An exposed β-strand poses two chemical problems for a binder: its backbone NH and carbonyl groups need hydrogen-bond partners, and the side chains around it need a complementary surface. Here that strand runs from Ile92 to Asn95 of the target, a gammaproteobacterial 7-alpha-hydroxysteroid dehydrogenase, with largely nonpolar helix faces nearby. Every structure and every effect on binding described here is predicted by computation, not measured.

Target sequence: MITQSLLSLTDKTALVTGGAAGIGKASALILAQAGANVMIADLNLEAAEHTAEEIKKLTGRNIEYVACNILQDDQLVNAVNKTIETFGQIHILVNNAGGGRWP

Starting minibinder, 67 residues: MKIKEKKPKIKIKKGDEIEEKEVTVRVGEGVEAEVSHDPDTNIIIIDLYPDPDDPDPLFPYLDVRFN

In silico complex, binder last:
Amino acid sequence: MITQSLLSLTDKTALVTGGAAGIGKASALILAQAGANVMIADLNLEAAEHTAEEIKKLTGRNIEYVACNILQDDQLVNAVNKTIETFGQIHILVNNAGGGRWP
Amino acid sequence: MKIKEKKPKIKIKKGDEIEEKEVTVRVGEGVEAEVSHDPDTNIIIIDLYPDPDDPDPLFPYLDVRFN
Repeated sequence: MITQSLLSLTDKTALVTGGAAGIGKASALILAQAGANVMIADLNLEAAEHTAEEIKKLTGRNIEYVACNILQDDQLVNAVNKTIETFGQIHILVNNAGGGRWP
Repeated sequence: MKIKEKKPKIKIKKGDEIEEKEVTVRVGEGVEAEVSHDPDTNIIIIDLYPDPDDPDPLFPYLDVRFN
């Protein structure tokens, strides 16, 4: 049984850059376990898809993915817009891919 | 596993109002987090990077709470 205190991020939406592997993947998993919708953004679209499917199977949450090179400002903006289109809003950006700048 | 906790206070625009919230961010050993807020989009930005003294964490952990 899941309580609201275990789901501290219920109704929150997170975008995780570099989310297909490593610390990004672990962060996406934990955010999803806390109740968040999660968008996995990664330069490697195939890896992002695989990670999103894995986390969806593990948590049962709404996990989606998008290709994103965070060093390209328009791609990060596109990833944010895609997150809003998919989940209705965005609350949290986890910047794990390095060097990117949110305009 | 040690958990590091940060509780920054941020100002979030909600229409014409400014709401101050305390955001609790907990990270595991080997990961550092910096928390900021973009007032134009109201996005909470969490910048994750390896702790330079422990660059290979066994189990990264991140917990975020809006209070």

Initially, binder residues 44, 46 and 48 pair through their backbones with target His91, Leu93 and Asn95. The binder loop at 60–62 lies against the target helix bearing Ile23, Ala26, Ile30 and Leu31. The starting design is the first lead.

## Variant 1: positions 46 and 65

The replacements p.Ile46His and p.Arg65Ala are predicted to destabilize the complex severely, leaving no reliable binding arrangement. In the lead, binder Ile46 makes backbone hydrogen bonds to target Leu93 and Asn95, while Arg65 only grazes target Ser5. A polar ring in the middle of the paired strand is the likelier problem, though neither replacement is tested alone.

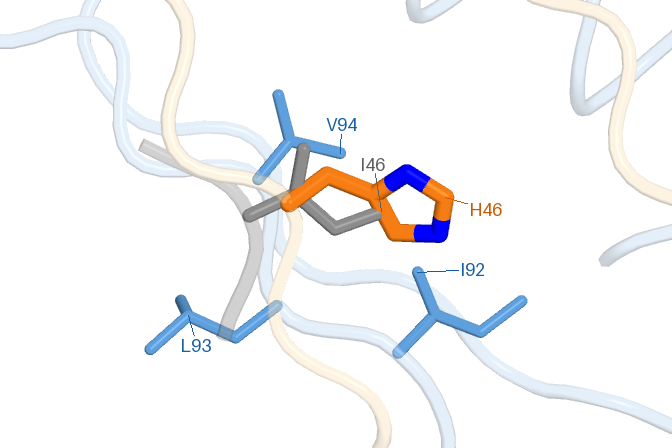
The p.Ile46His replacement beside target Ile92, Leu93 and Val94, with the old side chain gray, the new one orange and target residues blue. Here and below, any dashes link polar atoms that lie close in one sampled model; the description keeps to bonds found in a majority of the models.

## Variant 2: positions 41 and 62

With p.Thr41Ala and p.Leu62Val, predicted binding is essentially unchanged. Binder residue 62 trades packing on target Leu31 for packing on Val94 and a backbone hydrogen bond to Ser27. Ala41 brushes target Ile90 and Trp102, where threonine had no consistent contact. Gains and losses elsewhere seem to cancel, and the lead stays.

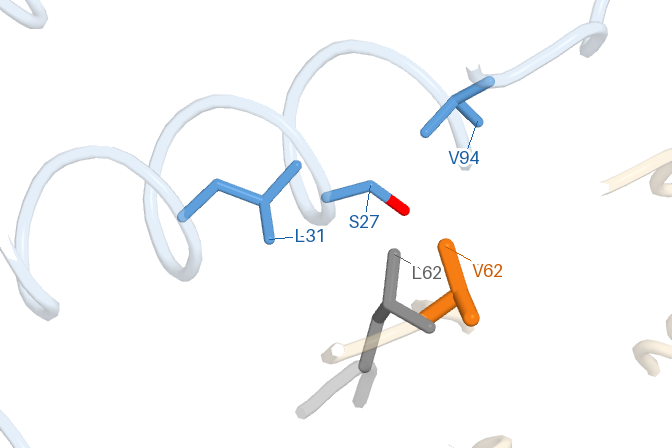
The p.Leu62Val replacement with target Ser27, Leu31 and Val94.

## Variant 3: positions 43 and 62

Combining p.Ile43Leu and p.Leu62His gives a poorer predicted binder. Binder Ile43 lies against target Ile90, Ile92 and Leu93, whereas leucine reaches Ile90 and His91. His62 rests on target Ser27 instead of Leu31, and binder Ile45 loses target Leu93. Both sites give up hydrophobic packing, so either could be responsible.

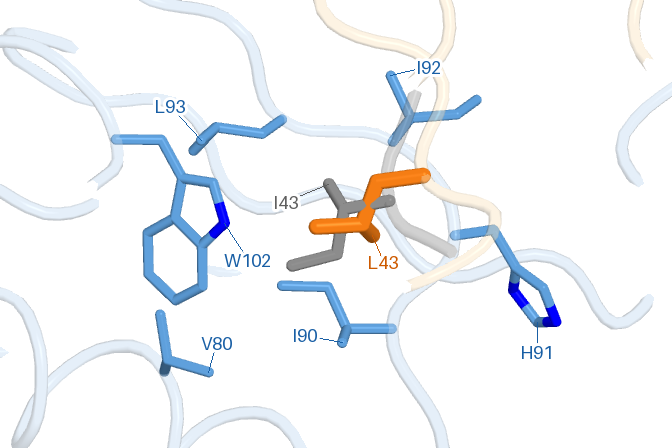
The p.Ile43Leu replacement with nearby target residues, including Ile90, His91, Ile92 and Leu93.

## Variant 4: positions 38 and 46

The pair p.Asp38Ser and p.Ile46Leu leaves the modelled interaction about as strong as before. Neither side chain at 38 holds a target contact. Binder Leu46 keeps both backbone partners and adds packing on target Ile92 and Val94, while Pro60 slips off target Ile23. An aliphatic residue of equal size evidently fits, but the lead is unchanged.

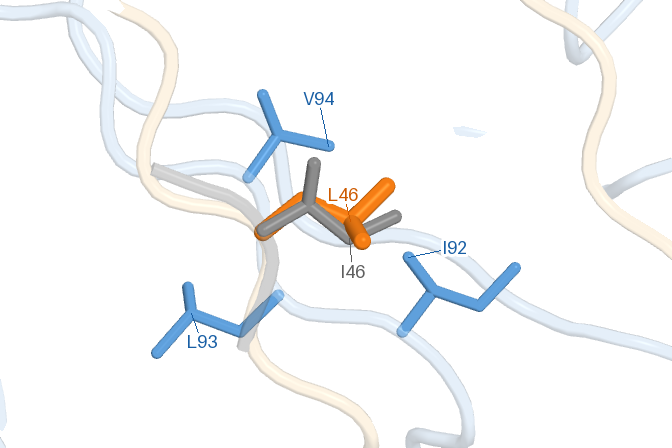
The p.Ile46Leu replacement with target Ile92, Leu93 and Val94.

## Variant 5: positions 38 and 44

With p.Asp38Glu and p.Ile44Pro, the design is predicted to bind far more weakly, and no convincing complex forms. Binder Asp38 has no steady partner, but the Ile44 backbone bonds to target His91 and Leu93. Proline lacks an amide hydrogen and distorts strands, so it probably breaks this pairing.

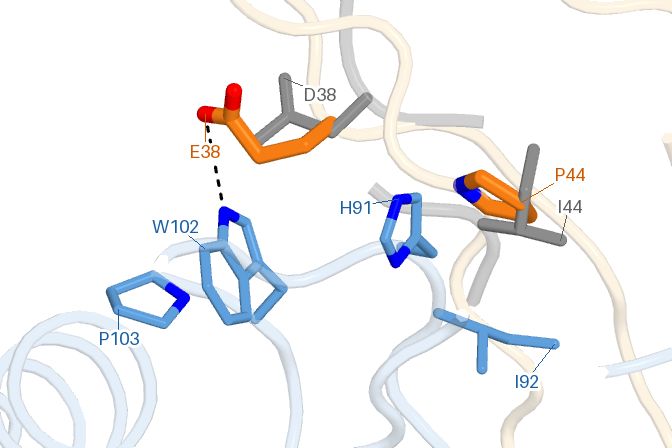
The p.Ile44Pro and p.Asp38Glu replacements with target His91, Ile92, Trp102 and Pro103.

## Variant 6: positions 60 and 65

Introducing p.Pro60Gly and p.Arg65Leu makes little difference to predicted binding. Binder Pro60 covers target Ile23 and Ala26, while glycine only skims Ile30. Binder Phe59 moves onto target Ile23, which may compensate. Residue 65 stays peripheral, grazing target Ser8 instead of Ser5. Neither replacement is kept.

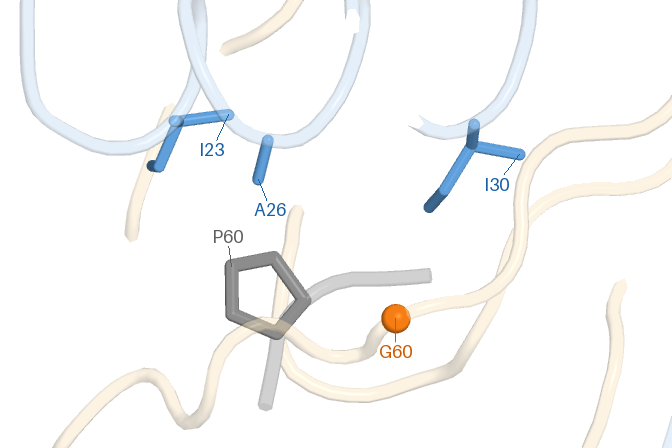
The p.Pro60Gly replacement with target Ile23, Ala26 and Ile30.

## Variant 7: positions 31 and 48

The modelled interaction gets weaker with p.Val31Lys and p.Leu48Ala. Binder Lys31 still lies on target Ile23, as valine does, but brings charge to a nonpolar patch. Ala48 retains the backbone bond to target Asn95 yet loses leucine's packing on Val94, and binder Tyr61 leaves target Ile30. Either the charge or the shortened side chain could explain the loss.

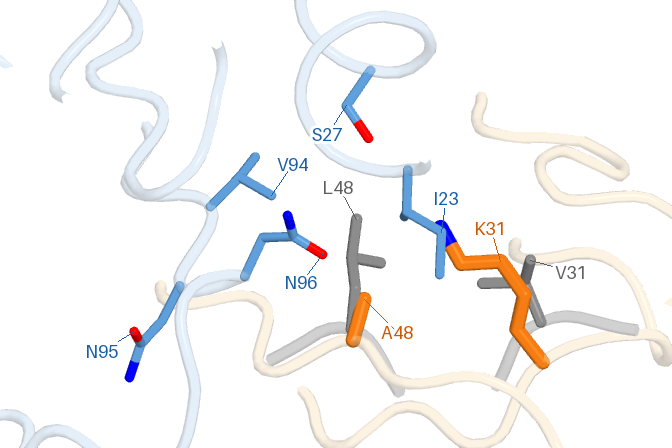
The p.Leu48Ala and p.Val31Lys replacements with target residues including Ile23, Val94 and Asn95.

## Variant 8: positions 63 and 66

Together, p.Asp63Glu and p.Phe66Ile are predicted to stabilize the complex. Binder Ile66 keeps phenylalanine's contacts with target Leu9 and Ile92 but drops Lys12. Residue 63 shifts its light touch from target Ser8 to Ile30, and binder Val64 gains packing on target Leu31. The last strand may sit better with a smaller, β-branched residue, although credit cannot be divided. This becomes the current lead.

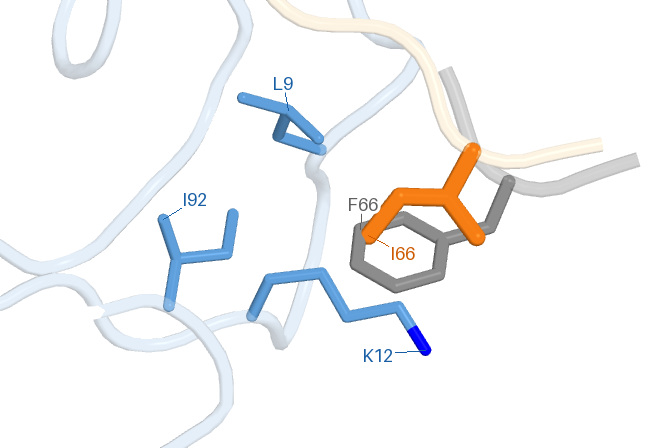
The p.Phe66Ile replacement with target Leu9, Lys12 and Ile92.

## Variant 9: positions 62 and 65

Adding p.Leu62Phe and p.Arg65Gln neither strengthens nor weakens the modelled interaction appreciably. In the current lead, binder Leu62 sits on target Ser27 and Val94; phenylalanine covers Ser27, Ile30 and Leu31, while binder Tyr61 loses target Ile30. Gln65 has a lighter hold on target Ser8 than arginine. One hydrophobic arrangement seems to substitute for another, and the lead stands.

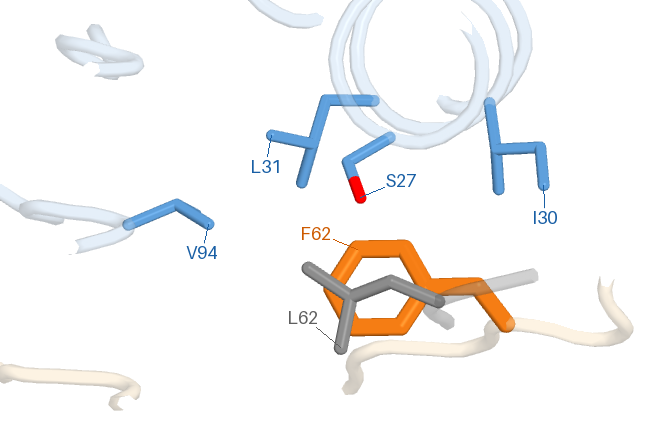
The p.Leu62Phe replacement with target Ser27, Ile30, Leu31 and Val94.

## Variant 10: positions 37 and 58

The variant carrying p.His37Phe and p.Leu58Pro is a better predicted binder. Binder Pro58 nestles against target Ile23 and Trp102, where leucine had no lasting contact. Binder Val31 moves from target Ile23 to Trp102, which binder Asp38 releases, and binder Tyr49 and Pro50 reach target Arg101. Proline may stiffen the loop and suit the indole ring. Residue 37 stays off the target but could help indirectly. Both replacements enter the current lead.

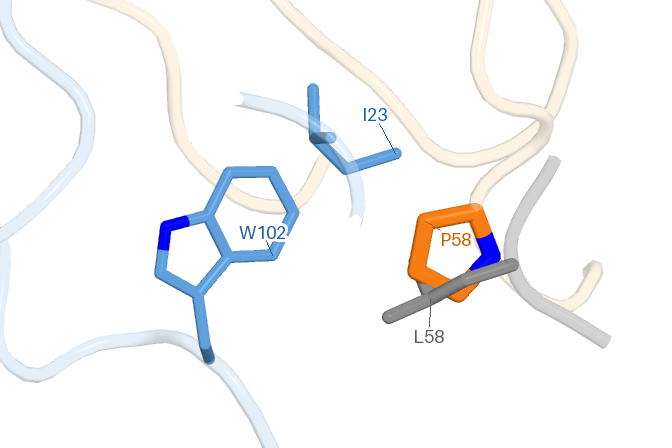
The p.Leu58Pro replacement with target Ile23 and Trp102.

## Variant 11: positions 47 and 55

Predicted binding holds level with p.Asp47Asn and p.Pro55Asp. Binder Asn47 hydrogen-bonds to target Asn95 just as aspartate does, suggesting that this contact needs no charge. Residue 55 makes no regular contact in either form. The lead is retained.

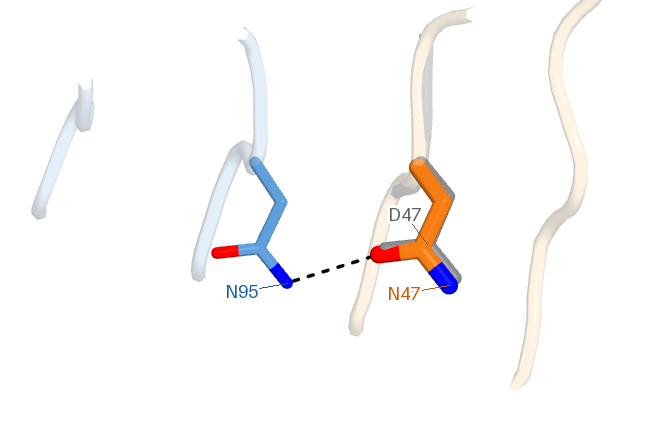
The p.Asp47Asn replacement with target Asn95.

## Variant 12: positions 44 and 49

The replacements p.Ile44Leu and p.Tyr49Glu are predicted to destabilize the complex. Binder Leu44 preserves the backbone bonds to target His91 and Leu93 and adds packing on Ile92. Glu49, however, gives up tyrosine's contact with target Arg101 and merely brushes Trp102, while binder Pro50 also leaves Arg101. That lost packing may be the cost, though leucine's lower strand preference could contribute.

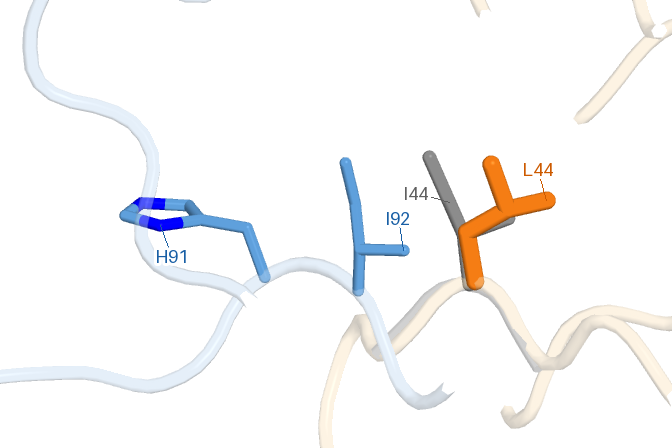
The p.Ile44Leu replacement with target His91 and Ile92.

## Variant 13: positions 31 and 46

With p.Val31Glu and p.Ile46Tyr, the modelled interaction gets much weaker, and the binder finds no dependable position. In the current lead, binder Val31 contacts target Trp102, and Ile46 lies on target Val94 within the strand pairing. A carboxylate at the first site or a bulky ring at the second could disrupt the fit.

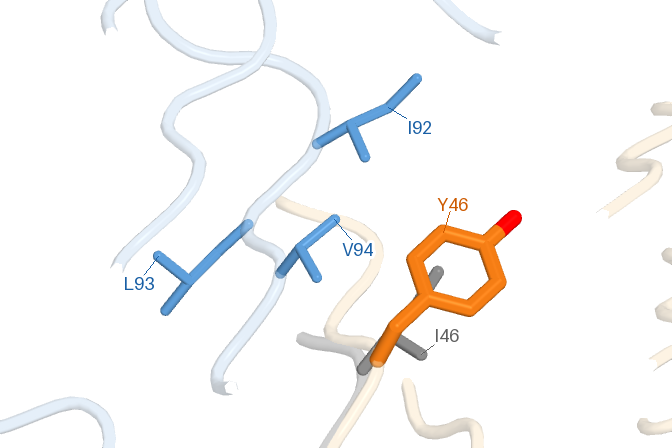
The p.Ile46Tyr replacement with target Ile92, Leu93 and Val94.

## Variant 14: positions 48 and 60

A design with p.Leu48Ile and p.Pro60Val is predicted to bind about as tightly as the current lead. Binder Ile48 keeps target Val94 and the Asn95 backbone bond, and adds Ile23. Val60 firms up proline's light contacts with target Ile23 and Ala26, and binder Asp47 forms a salt bridge with target Arg101. Binder Val31 and Pro50 both leave target Trp102, perhaps offsetting these gains. Neither replacement carries forward.

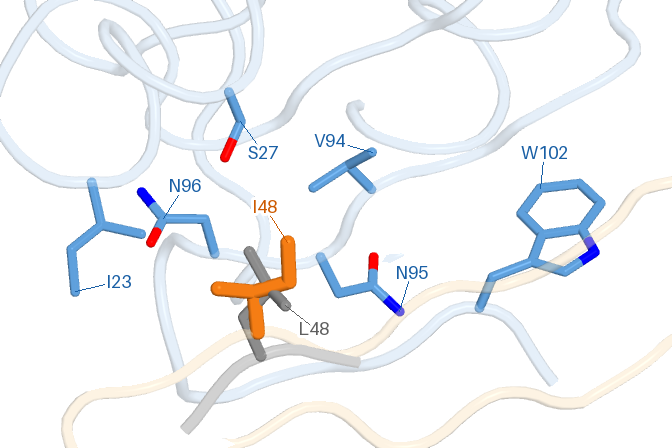
The p.Leu48Ile replacement with target residues including Ile23, Val94, Asn95 and Trp102.

## Variant 15: positions 32 and 56

With p.Glu32Lys and p.Asp56Ser, the design is predicted to bind more tightly. Neither position has a steady target contact before or after. Binder Ile45 gains packing on target Leu93, while Tyr49 loses target Arg101. These contacts do not really explain the result; removing two negative charges might affect the binder's own conformation. This is now the current lead.

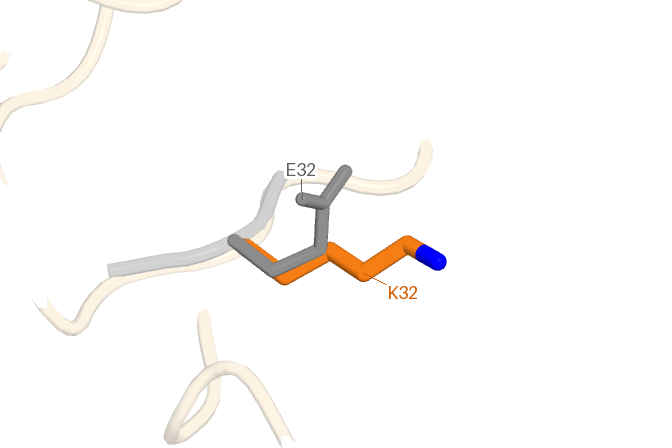
The p.Glu32Lys replacement, with no target residue close enough to be drawn.

## Variant 16: positions 46 and 62

Pairing p.Ile46Val with p.Leu62Lys gives a much poorer predicted binder. Binder Val46 maintains the backbone bonds to target Leu93 and Asn95. Lys62 abandons leucine's place on target Ser27 and Val94 and only grazes Ile30, while binder Pro60, Tyr61 and Val64 lose target Ile23, Ile30 and Leu31, respectively. The charge plausibly pulls the loop off the helix, though the smaller valine may share responsibility.

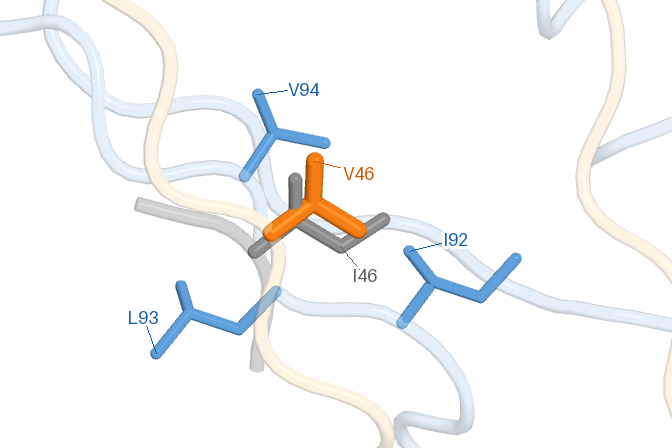
The p.Ile46Val replacement with target Ile92, Leu93 and Val94.

## What the target wants

The best design overall is variant 15, carrying p.Glu32Lys, p.His37Phe, p.Asp56Ser, p.Leu58Pro, p.Asp63Glu and p.Phe66Ile. It is a far better predicted binder than the start, with a confidently modelled interface.

Final sequence: MKIKEKKPKIKIKKGDEIEEKEVTVRVGEGVKAEVSFDPDTNIIIIDLYPDPDDPSPPFPYLEVRIN

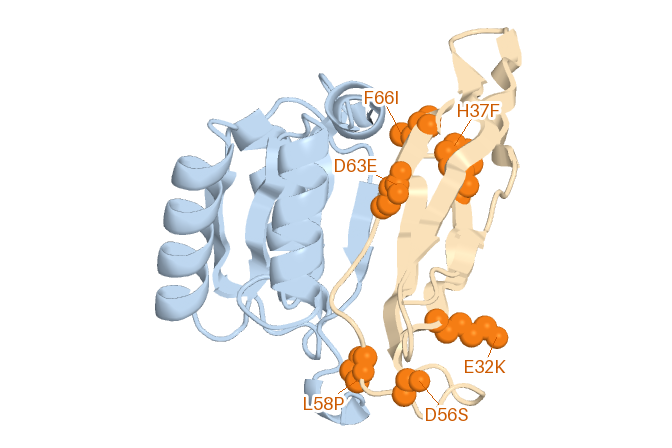
The final complex, with the target pale blue, the binder pale orange and side chains that differ from the start as orange spheres.

The predictions favor an intact strand across binder positions 43–48, with the backbones of 44, 46 and 48 bonded to target His91, Leu93 and Asn95. Isoleucine serves at 43–45, isoleucine or leucine at 46 and 48, and aspartate or asparagine at 47, facing target Asn95.

Around that strand, they favor nonpolar cover. Binder Val31, Pro50 and Pro58 meet target Trp102, Pro60 and Tyr61 meet target Ile23 and Ile30, and Val64 and Ile66 meet target Leu31 and Leu9. Position 62 accepts leucine, valine or phenylalanine, while 60 and 65 tolerate varied side chains.

Since every replacement comes with a partner, the cautions are inferences. The predictions argue chiefly against proline at 44, histidine or tyrosine at 46, alanine at 48, glutamate at 49, charge at 31, and histidine or lysine at 62.